Q: The target is a DUF3024 domain-containing protein from Vibrionaceae.

Target sequence: MTFSIEEKSDYEVAIKKLLENRAERAKSNGVDLGYRFKRHSIEIFECHPSELHEAGYFEFKVAKVTFVKTKQHWNIYRITGNLKWVSYRRCPGVVALNDALTVIEQDEDRLFWGVAC

Starting binder sequence: FIAHQTEIRLLLRIMDKLIERFAKENGLSRKDARRIWKALLELLGEMMGMTISERASAIQKVFKKHGLYMPKDDIEEIFKEILGEDFSDFFYQ

Co-folded model of the target and the binder:
Amino acid sequence: MTFSIEEKSDYEVAIKKLLENRAERAKSNGVDLGYRFKRHSIEIFECHPSELHEAGYFEFKVAKVTFVKTKQHWNIYRITGNLKWVSYRRCPGVVALNDALTVIEQDEDRLFWGVAC
Amino acid sequence: FIAHQTEIRLLLRIMDKLIERFAKENGLSRKDARRIWKALLELLGEMMGMTISERASAIQKVFKKHGLYMPKDDIEEIFKEILGEDFSDFFYQ
């Protein structure tokens, strides 16, 4: 169903490093960074303050990475204007989570973070 | 020309501000405000690449479908407030 507690613990170390590297830039733009585990996926997003929503923010979805057990690799997805996840064509899959997070952090094509944050 | 992710981010901020301002001025419940938010999310992809006038008209139609009236000029003003630093690129794609 989902990642194990041990798996989540390992992945959280890598994810938090990515978020920490961008935290100052995000704060200067008035947003916080978040992540969540969802089945075999990790979603990364910006938290934009909002009084409308129960959580106190709305999300701008940045990236999703999905572990494919049969292939032992991570698929990388980006968000579209229809708010649907689509494969990141330049680098659709990588073996290591850290490599996927580096691709997202570098944002070579500006299809994850864009110009802000 | 605005990067695709930047346009999505800006539209989300504009939608949030539109609903907040309308709800505050008209006493709209949080439940009804969230209903409008969900409807505007469904419109978001269609709004990509439109002019401000076209987007304001589309948003106004969503409000009208829910029995609500937000003047087109008020919607356009919120677009201008949010886009002040990037407005030339966003207006003329």

A: All structures and effects discussed here are computed by a prediction model, not measured, and real binding may differ.

Q: The first round changes binder Leu12 to Phe and Ile14 to Val. Leu12 rests against target Phe58 and Phe60, while Ile14 has no lasting contact. What happens?

A: The pair is expected to hurt greatly. Phe12 keeps both aromatic partners and reaches target Leu83, but binder Gln5, Ile8 and Arg9 each lose a contact. The larger ring may disturb its neighbors in this setting, though Val14 could also contribute.

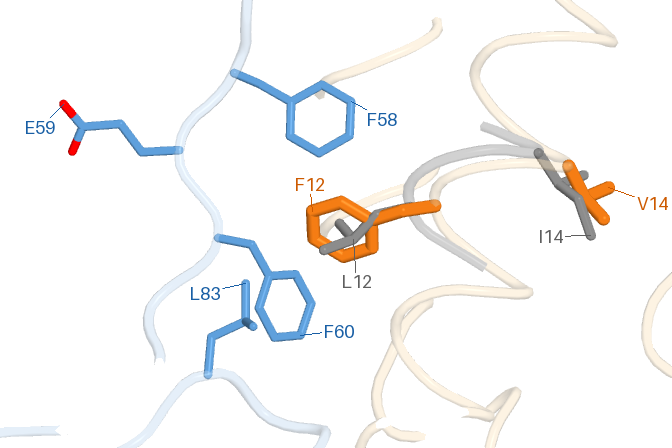
Leu12 to Phe and Ile14 to Val, with old side chains gray, new ones orange, and target residues including Phe58, Phe60 and Leu83 blue. Here and below, any dashes link polar atoms that lie close in one sampled model; the text counts only contacts that most of the models share.

Q: Next come Arg9 to Leu, Ile19 to Tyr and Glu20 to Arg. Arg9 forms a salt bridge with target Glu46 and a hydrogen bond to the Trp113 backbone. Ile19 touches target Leu52, and Glu20 sits near the similarly charged Glu51.

A: This variant is predicted to bind worse, and its pose shifts. Arg20 pairs with target Glu51 and Tyr19 lies against Glu51 and Leu52, but Leu9 cannot make arginine's polar bonds. Their loss may outweigh the gains.

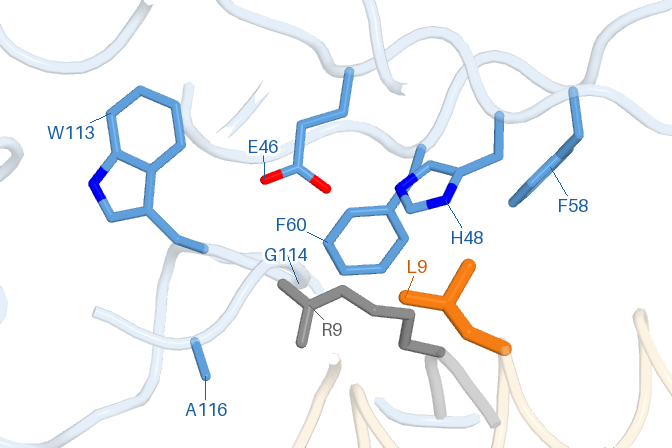
Arg9 to Leu, near target Glu46, His48, Phe60 and Trp113.

Q: What about His4 to Lys, Leu41 to Phe and Leu44 to Phe? His4 grazes target Thr80 and Gly81, Leu41 meets Leu83, and Leu44 meets Gly81.

A: The predicted effect is strongly negative, and the binder cannot be placed reliably. Two bulky rings might crowd the second helix against the target, but that is a guess.

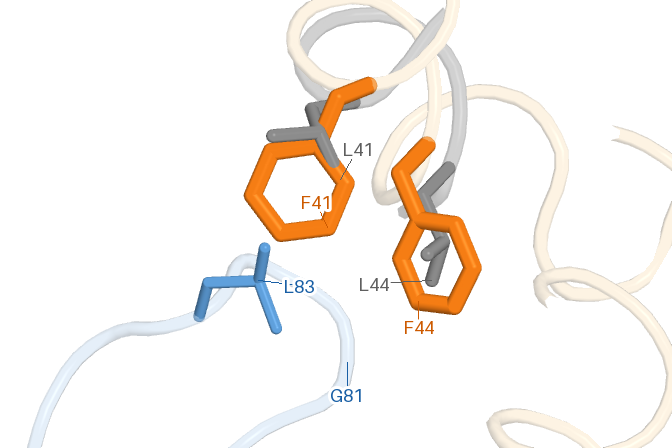
Leu41 to Phe and Leu44 to Phe, with target Gly81 and Leu83.

Q: Now take Thr6 to Ile, Glu20 to Arg and Leu44 to Thr. Thr6 brushes target Val115, Glu20 is near Glu51, and Leu44 lies against Gly81.

A: The result is a much poorer predicted binder. Ile6 has no stable contact, Arg20 leans on target Leu52 without a salt bridge, and Thr44 hydrogen-bonds to the Gly81 backbone. These changes do not explain so large a drop.

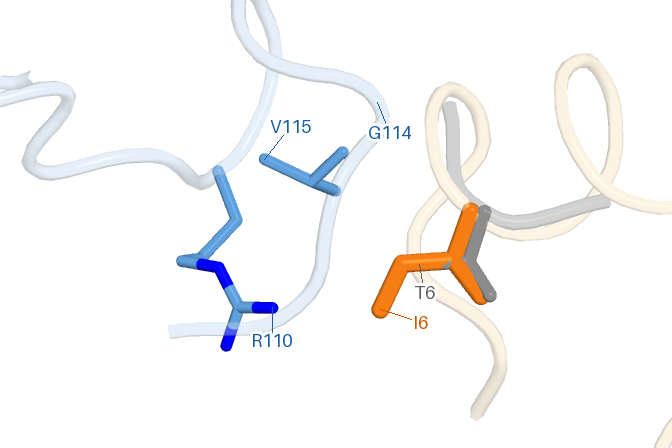
Thr6 to Ile, beside target Arg110, Gly114 and Val115.

Q: How do Leu28 to Ile and Arg34 to Glu fare? Leu28 is a loop residue without a regular target partner, and Arg34 hydrogen-bonds to the backbone of target Leu52.

A: They are expected to hurt. Neither new residue holds a contact, although binder Arg30 picks up a bond to Leu52. Glutamate cannot donate arginine's hydrogen bond, and it probably suits this acidic target loop poorly.

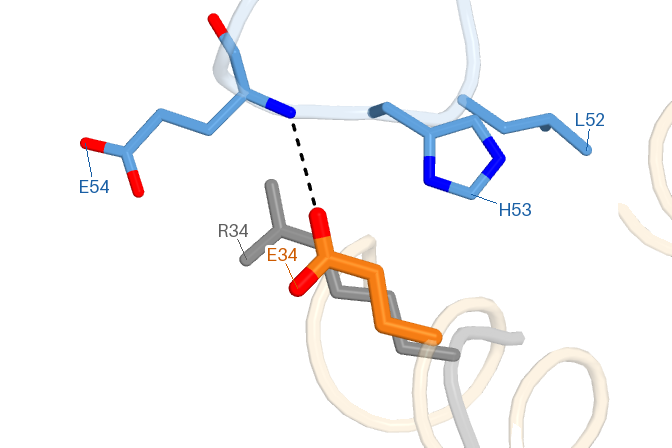
Arg34 to Glu, facing target Leu52, His53 and Glu54.

Q: The next round combines Leu12 to Asp with Glu20 to Arg. Leu12 contacts target Phe58 and Phe60, and Glu20 neighbors Glu51.

A: Binding is predicted to be far worse, with no dependable placement. Aspartate is the likelier cause, since burying a charge against aromatic rings costs it its hydration.

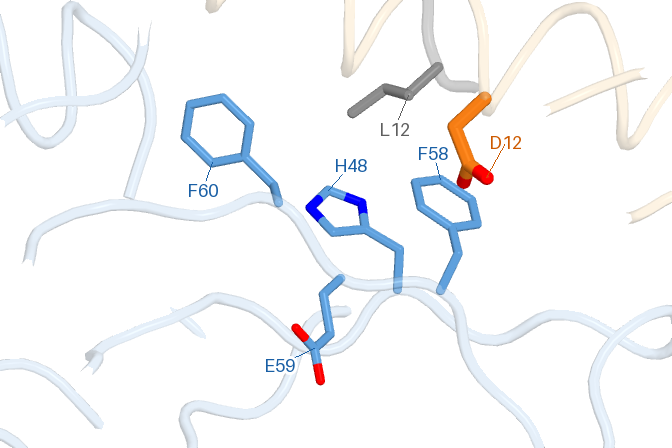
Leu12 to Asp, overlaid on the parent's pose near target Phe58 and Phe60.

Q: And Ile8 to Thr, Arg9 to Glu and Arg13 to Tyr? Ile8 touches target Phe60, Thr80 and Gly81, Arg9 pairs with Glu46, and Arg13 skims His48 and Phe58.

A: The predicted effect is negative. Thr8 retains only Phe60, and Tyr13 hardly reaches Phe58. Glu9 bonds to the backbone of target Val115 and Ala116 but puts a negative charge beside Glu46. Repulsion and reduced packing are both plausible costs.

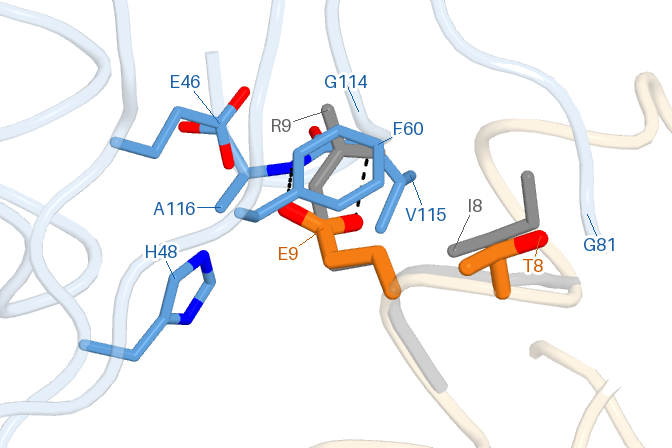
Arg9 to Glu and Ile8 to Thr, with target Glu46, His48, Phe60 and Gly81.

Q: Consider Arg13 to Lys, Ala39 to Ile and Leu44 to Ile. Arg13 lightly touches target His48 and Phe58, Ala39 has no regular contact, and Leu44 meets Gly81.

A: This set is expected to hurt badly. Lys13 stays peripheral, Ile39 finds no partner, and Ile44 only grazes target Gly81 and Leu83. Binder Ile8 and Arg30 also lose contacts. The isoleucines may alter how the second helix sits, but the cause is uncertain.

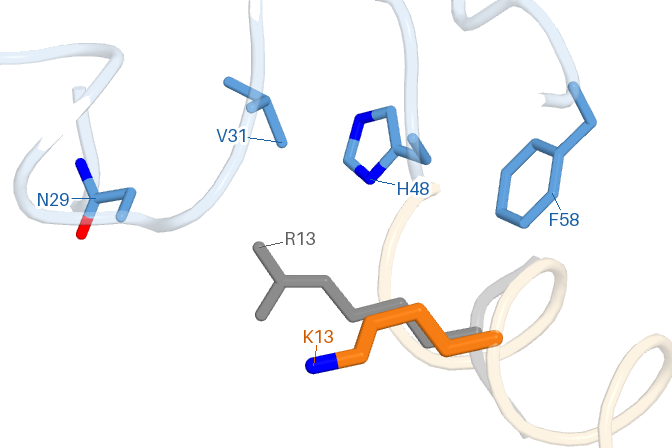
Arg13 to Lys, near target Asn29, Val31, His48 and Phe58.

Q: What if the same marginal Arg13 goes to Val, and Leu44, against target Gly81, goes to Asn?

A: That gives a poorer predicted binder. Val13 remains marginal, and Asn44 bonds to the Gly81 backbone. Meanwhile binder Arg9 trades its bonds with target Glu46 and Trp113 for one with Gly114, and Leu12 leaves Phe60. These indirect losses may account for the decline.

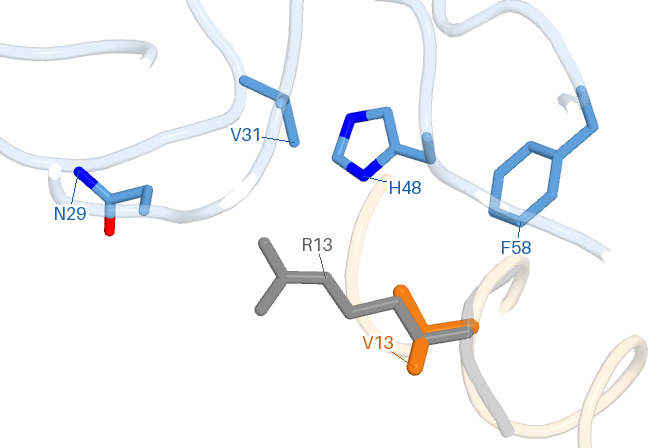
Arg13 to Val, near target Asn29, Val31, His48 and Phe58.

Q: Next are Gln5 to Ile, Arg9 to Phe and Arg30 to Tyr. All three original residues hydrogen-bond to target backbone: Gln5 at Ile79 and Leu111, Arg9 at Trp113, and Arg30 at Glu51. Arg9 also pairs with Glu46.

A: The variant is predicted to bind much worse, and its position is unresolved. Removing several polar anchors together probably leaves too little to orient it.

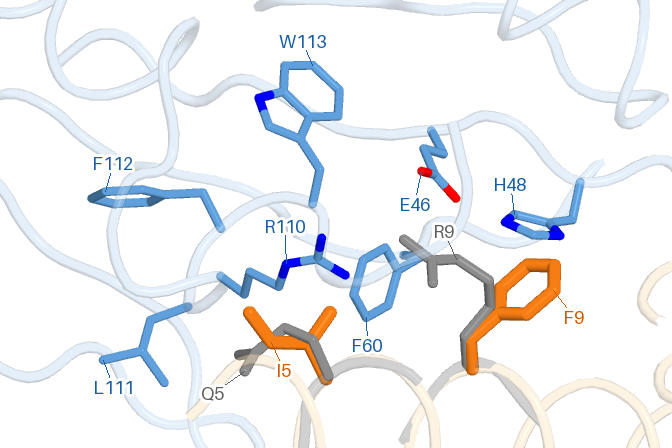
Gln5 to Ile and Arg9 to Phe, overlaid on the parent's pose by target Glu46, Phe60, Leu111 and Trp113.

Q: Another round pairs Gln5 to Ile with Trp37 to Phe. Besides its hydrogen bonds, Gln5 nestles against target Phe60, Leu111 and Phe112. Trp37 touches His53 and Phe58.

A: The predicted effect is very negative. Phe37 keeps both partners, and Ile5 extends its contacts to target Trp113 and Gly114 but loses the hydrogen bonds. This suggests that hydrophobic contact cannot replace glutamine's amide, although the smaller ring at 37 may matter too.

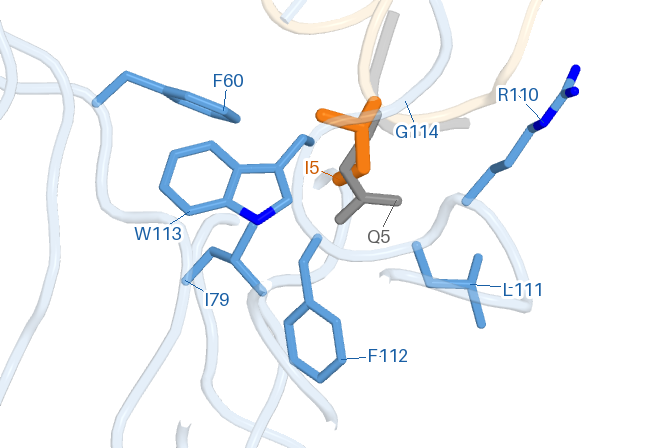
Gln5 to Ile, among target Phe60, Ile79, Leu111 and Phe112.

Q: What comes of Leu12 to Tyr with Arg13 to Ala? Leu12 sits on target Phe58 and Phe60, and Arg13 is just within reach of His48 and Phe58.

A: A large loss in binding is predicted. Tyr12 keeps both rings, while Ala13 loses touch with the target. Binder Gln5, Ile8 and Arg34 each give up a contact, so the surroundings may accommodate tyrosine poorly.

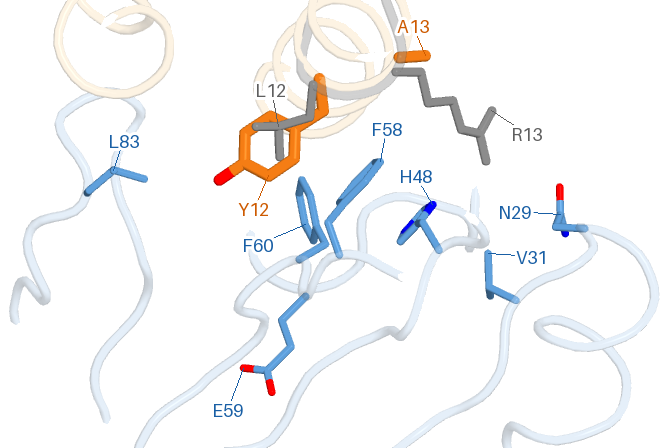
Leu12 to Tyr and Arg13 to Ala, with target His48, Phe58 and Phe60.

Q: Now Leu12 to Phe comes with Arg34 to Gln and Trp37 to Phe. The original residues meet target Phe58 and Phe60, the Leu52 backbone, and His53 and Phe58, respectively.

A: Together they are expected to hurt severely, and no trustworthy pose emerges. All three alter the grip around target residues 52 to 60, so their effects cannot be separated.

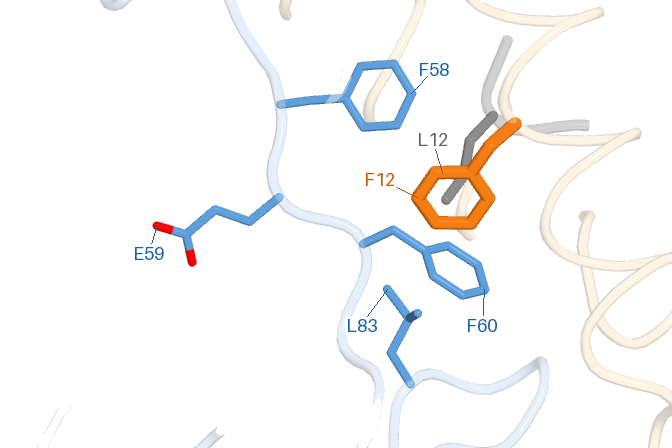
Leu12 to Phe, with target Phe58, Phe60 and Leu83.

Q: How about Ile8 to Leu and Arg13 to Ile? Ile8 lies against target Phe60, Thr80 and Gly81, and Arg13 brushes His48 and Phe58.

A: This pair is expected to help, and the variant becomes the parent sequence. Leu8 keeps Phe60 and Gly81, while Ile13 settles against His48. Binder Leu44 moves from target Gly81 to Leu83, and Leu12 loses Phe60. Firmer contact with His48 or leucine's preference for helices could explain the gain, but neither mutation appears alone.

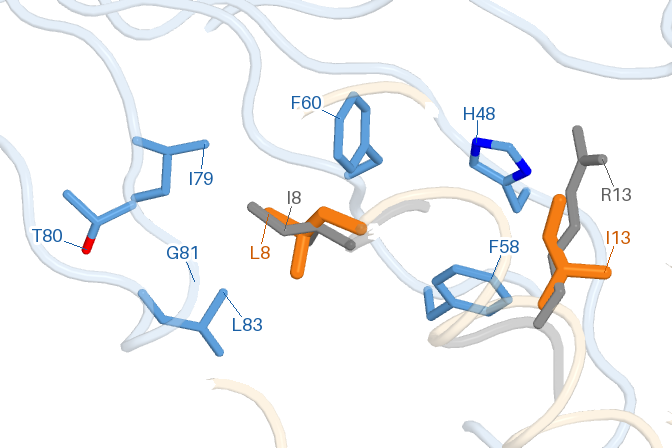
Ile8 to Leu and Arg13 to Ile, with target His48, Phe58, Phe60 and Gly81.

Q: On that parent come Leu12 to Phe, Ala33 to Gly and Leu44 to Thr. Leu12 now touches target Phe58, Ala33 grazes Leu52, and Leu44 meets Leu83.

A: The variant is a better predicted binder, and all three mutations join the parent sequence. Phe12 spans target Phe58, Phe60 and Leu83, Thr44 bonds to the Gly81 backbone, and Gly33 remains marginal. Binder Gln5 gains a bond to the backbone of target Phe112. Phe12 and Thr44 make much the same contacts in earlier, poorer variants, so their value seems to depend on context, perhaps on Leu8 and Ile13.

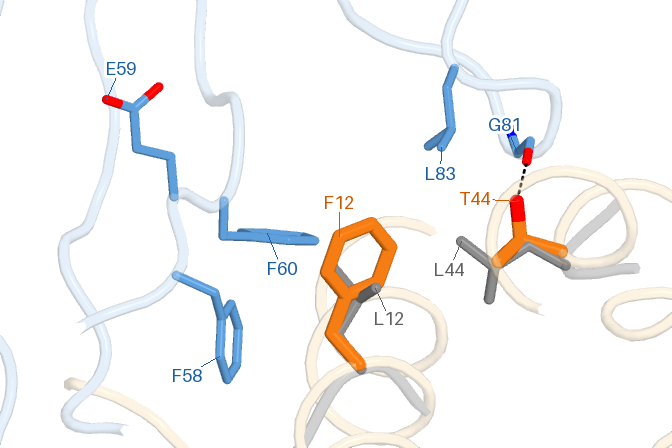
Leu12 to Phe and Leu44 to Thr, with target Phe58, Phe60, Gly81 and Leu83.

Q: Next are Asp16 to Ser, Arg34 to Glu and Asp89 to Ile. Asp16 hydrogen-bonds to target Ser50 and touches Phe58. Arg34 bonds to the Leu52 backbone and now pairs with Glu54. Asp89 has no lasting contact.

A: The predicted effect is negative. Ser16 preserves its contacts and Ile89 makes none, but Glu34 loses both bonds. Binder Arg30 also lets go of target Glu51, and Gln5 of Phe112. As before, charge reversal beside the acidic loop is a likely cost.

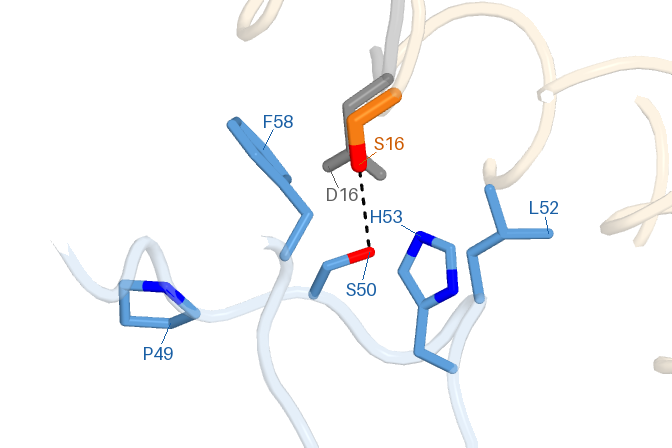
Asp16 to Ser, near target Ser50, Leu52 and Phe58.

Q: What about Gln5 to Leu with Phe12 to Arg? Gln5 now bonds to the backbone of target Lys61 and Phe112, and Phe12 covers Phe58, Phe60 and Leu83.

A: This variant is predicted to bind far worse and has no reliable pose. It removes the amide and puts a charge on a hydrophobic patch, and either could be responsible.

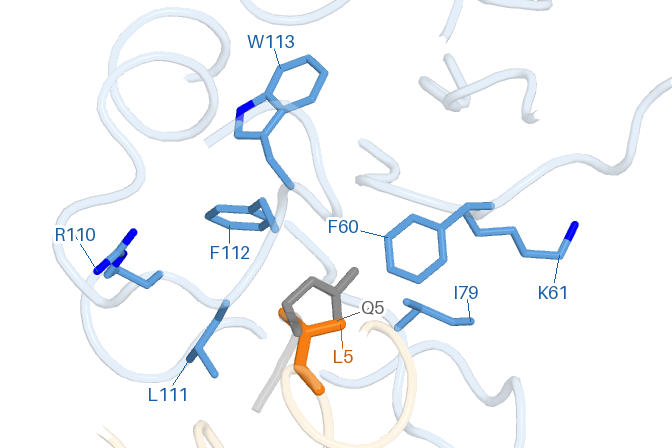
Gln5 to Leu, among target Phe60, Lys61, Leu111 and Phe112.

Q: Which design is best overall?

A: It is the one carrying Ile8 to Leu, Leu12 to Phe, Arg13 to Ile, Ala33 to Gly and Leu44 to Thr. It is predicted to bind far better than the start, with a confidently modelled interface.

Final binder sequence: FIAHQTELRLLFIIMDKLIERFAKENGLSRKDGRRIWKALLELTGEMMGMTISERASAIQKVFKKHGLYMPKDDIEEIFKEILGEDFSDFFYQ

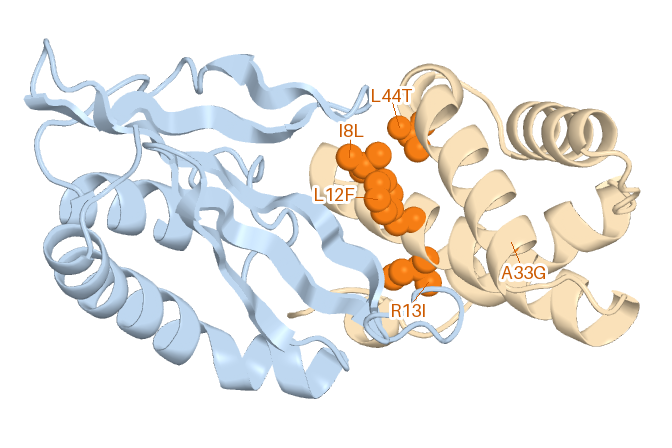
The final complex, with the target pale blue, the binder pale orange and the mutated side chains as orange spheres.

Q: What does this target want from a binder?

A: The predictions favor a hydrophobic center with polar anchors around it. Binder Leu8, Phe12, Trp37 and Leu41 cover target Phe58, Phe60 and Leu83. Gln5 supplies an amide for backbone hydrogen bonds, and Arg9 a long positive side chain for target Glu46 and Trp113. Binder Asp16 bonds to target Ser50, while Arg30 and Arg34 hold the acidic loop from Glu51 to Glu54. Thr44 offers a small polar group to the backbone of target Gly81.

The predictions disfavor hydrophobic replacements at binder positions 5 and 9, negative charge at 9 or 34, and either charge at 12. Because every round combines mutations, these preferences are inferences. Phe12 and Thr44 in particular are favored only together, alongside Leu8, Ile13 and Gly33.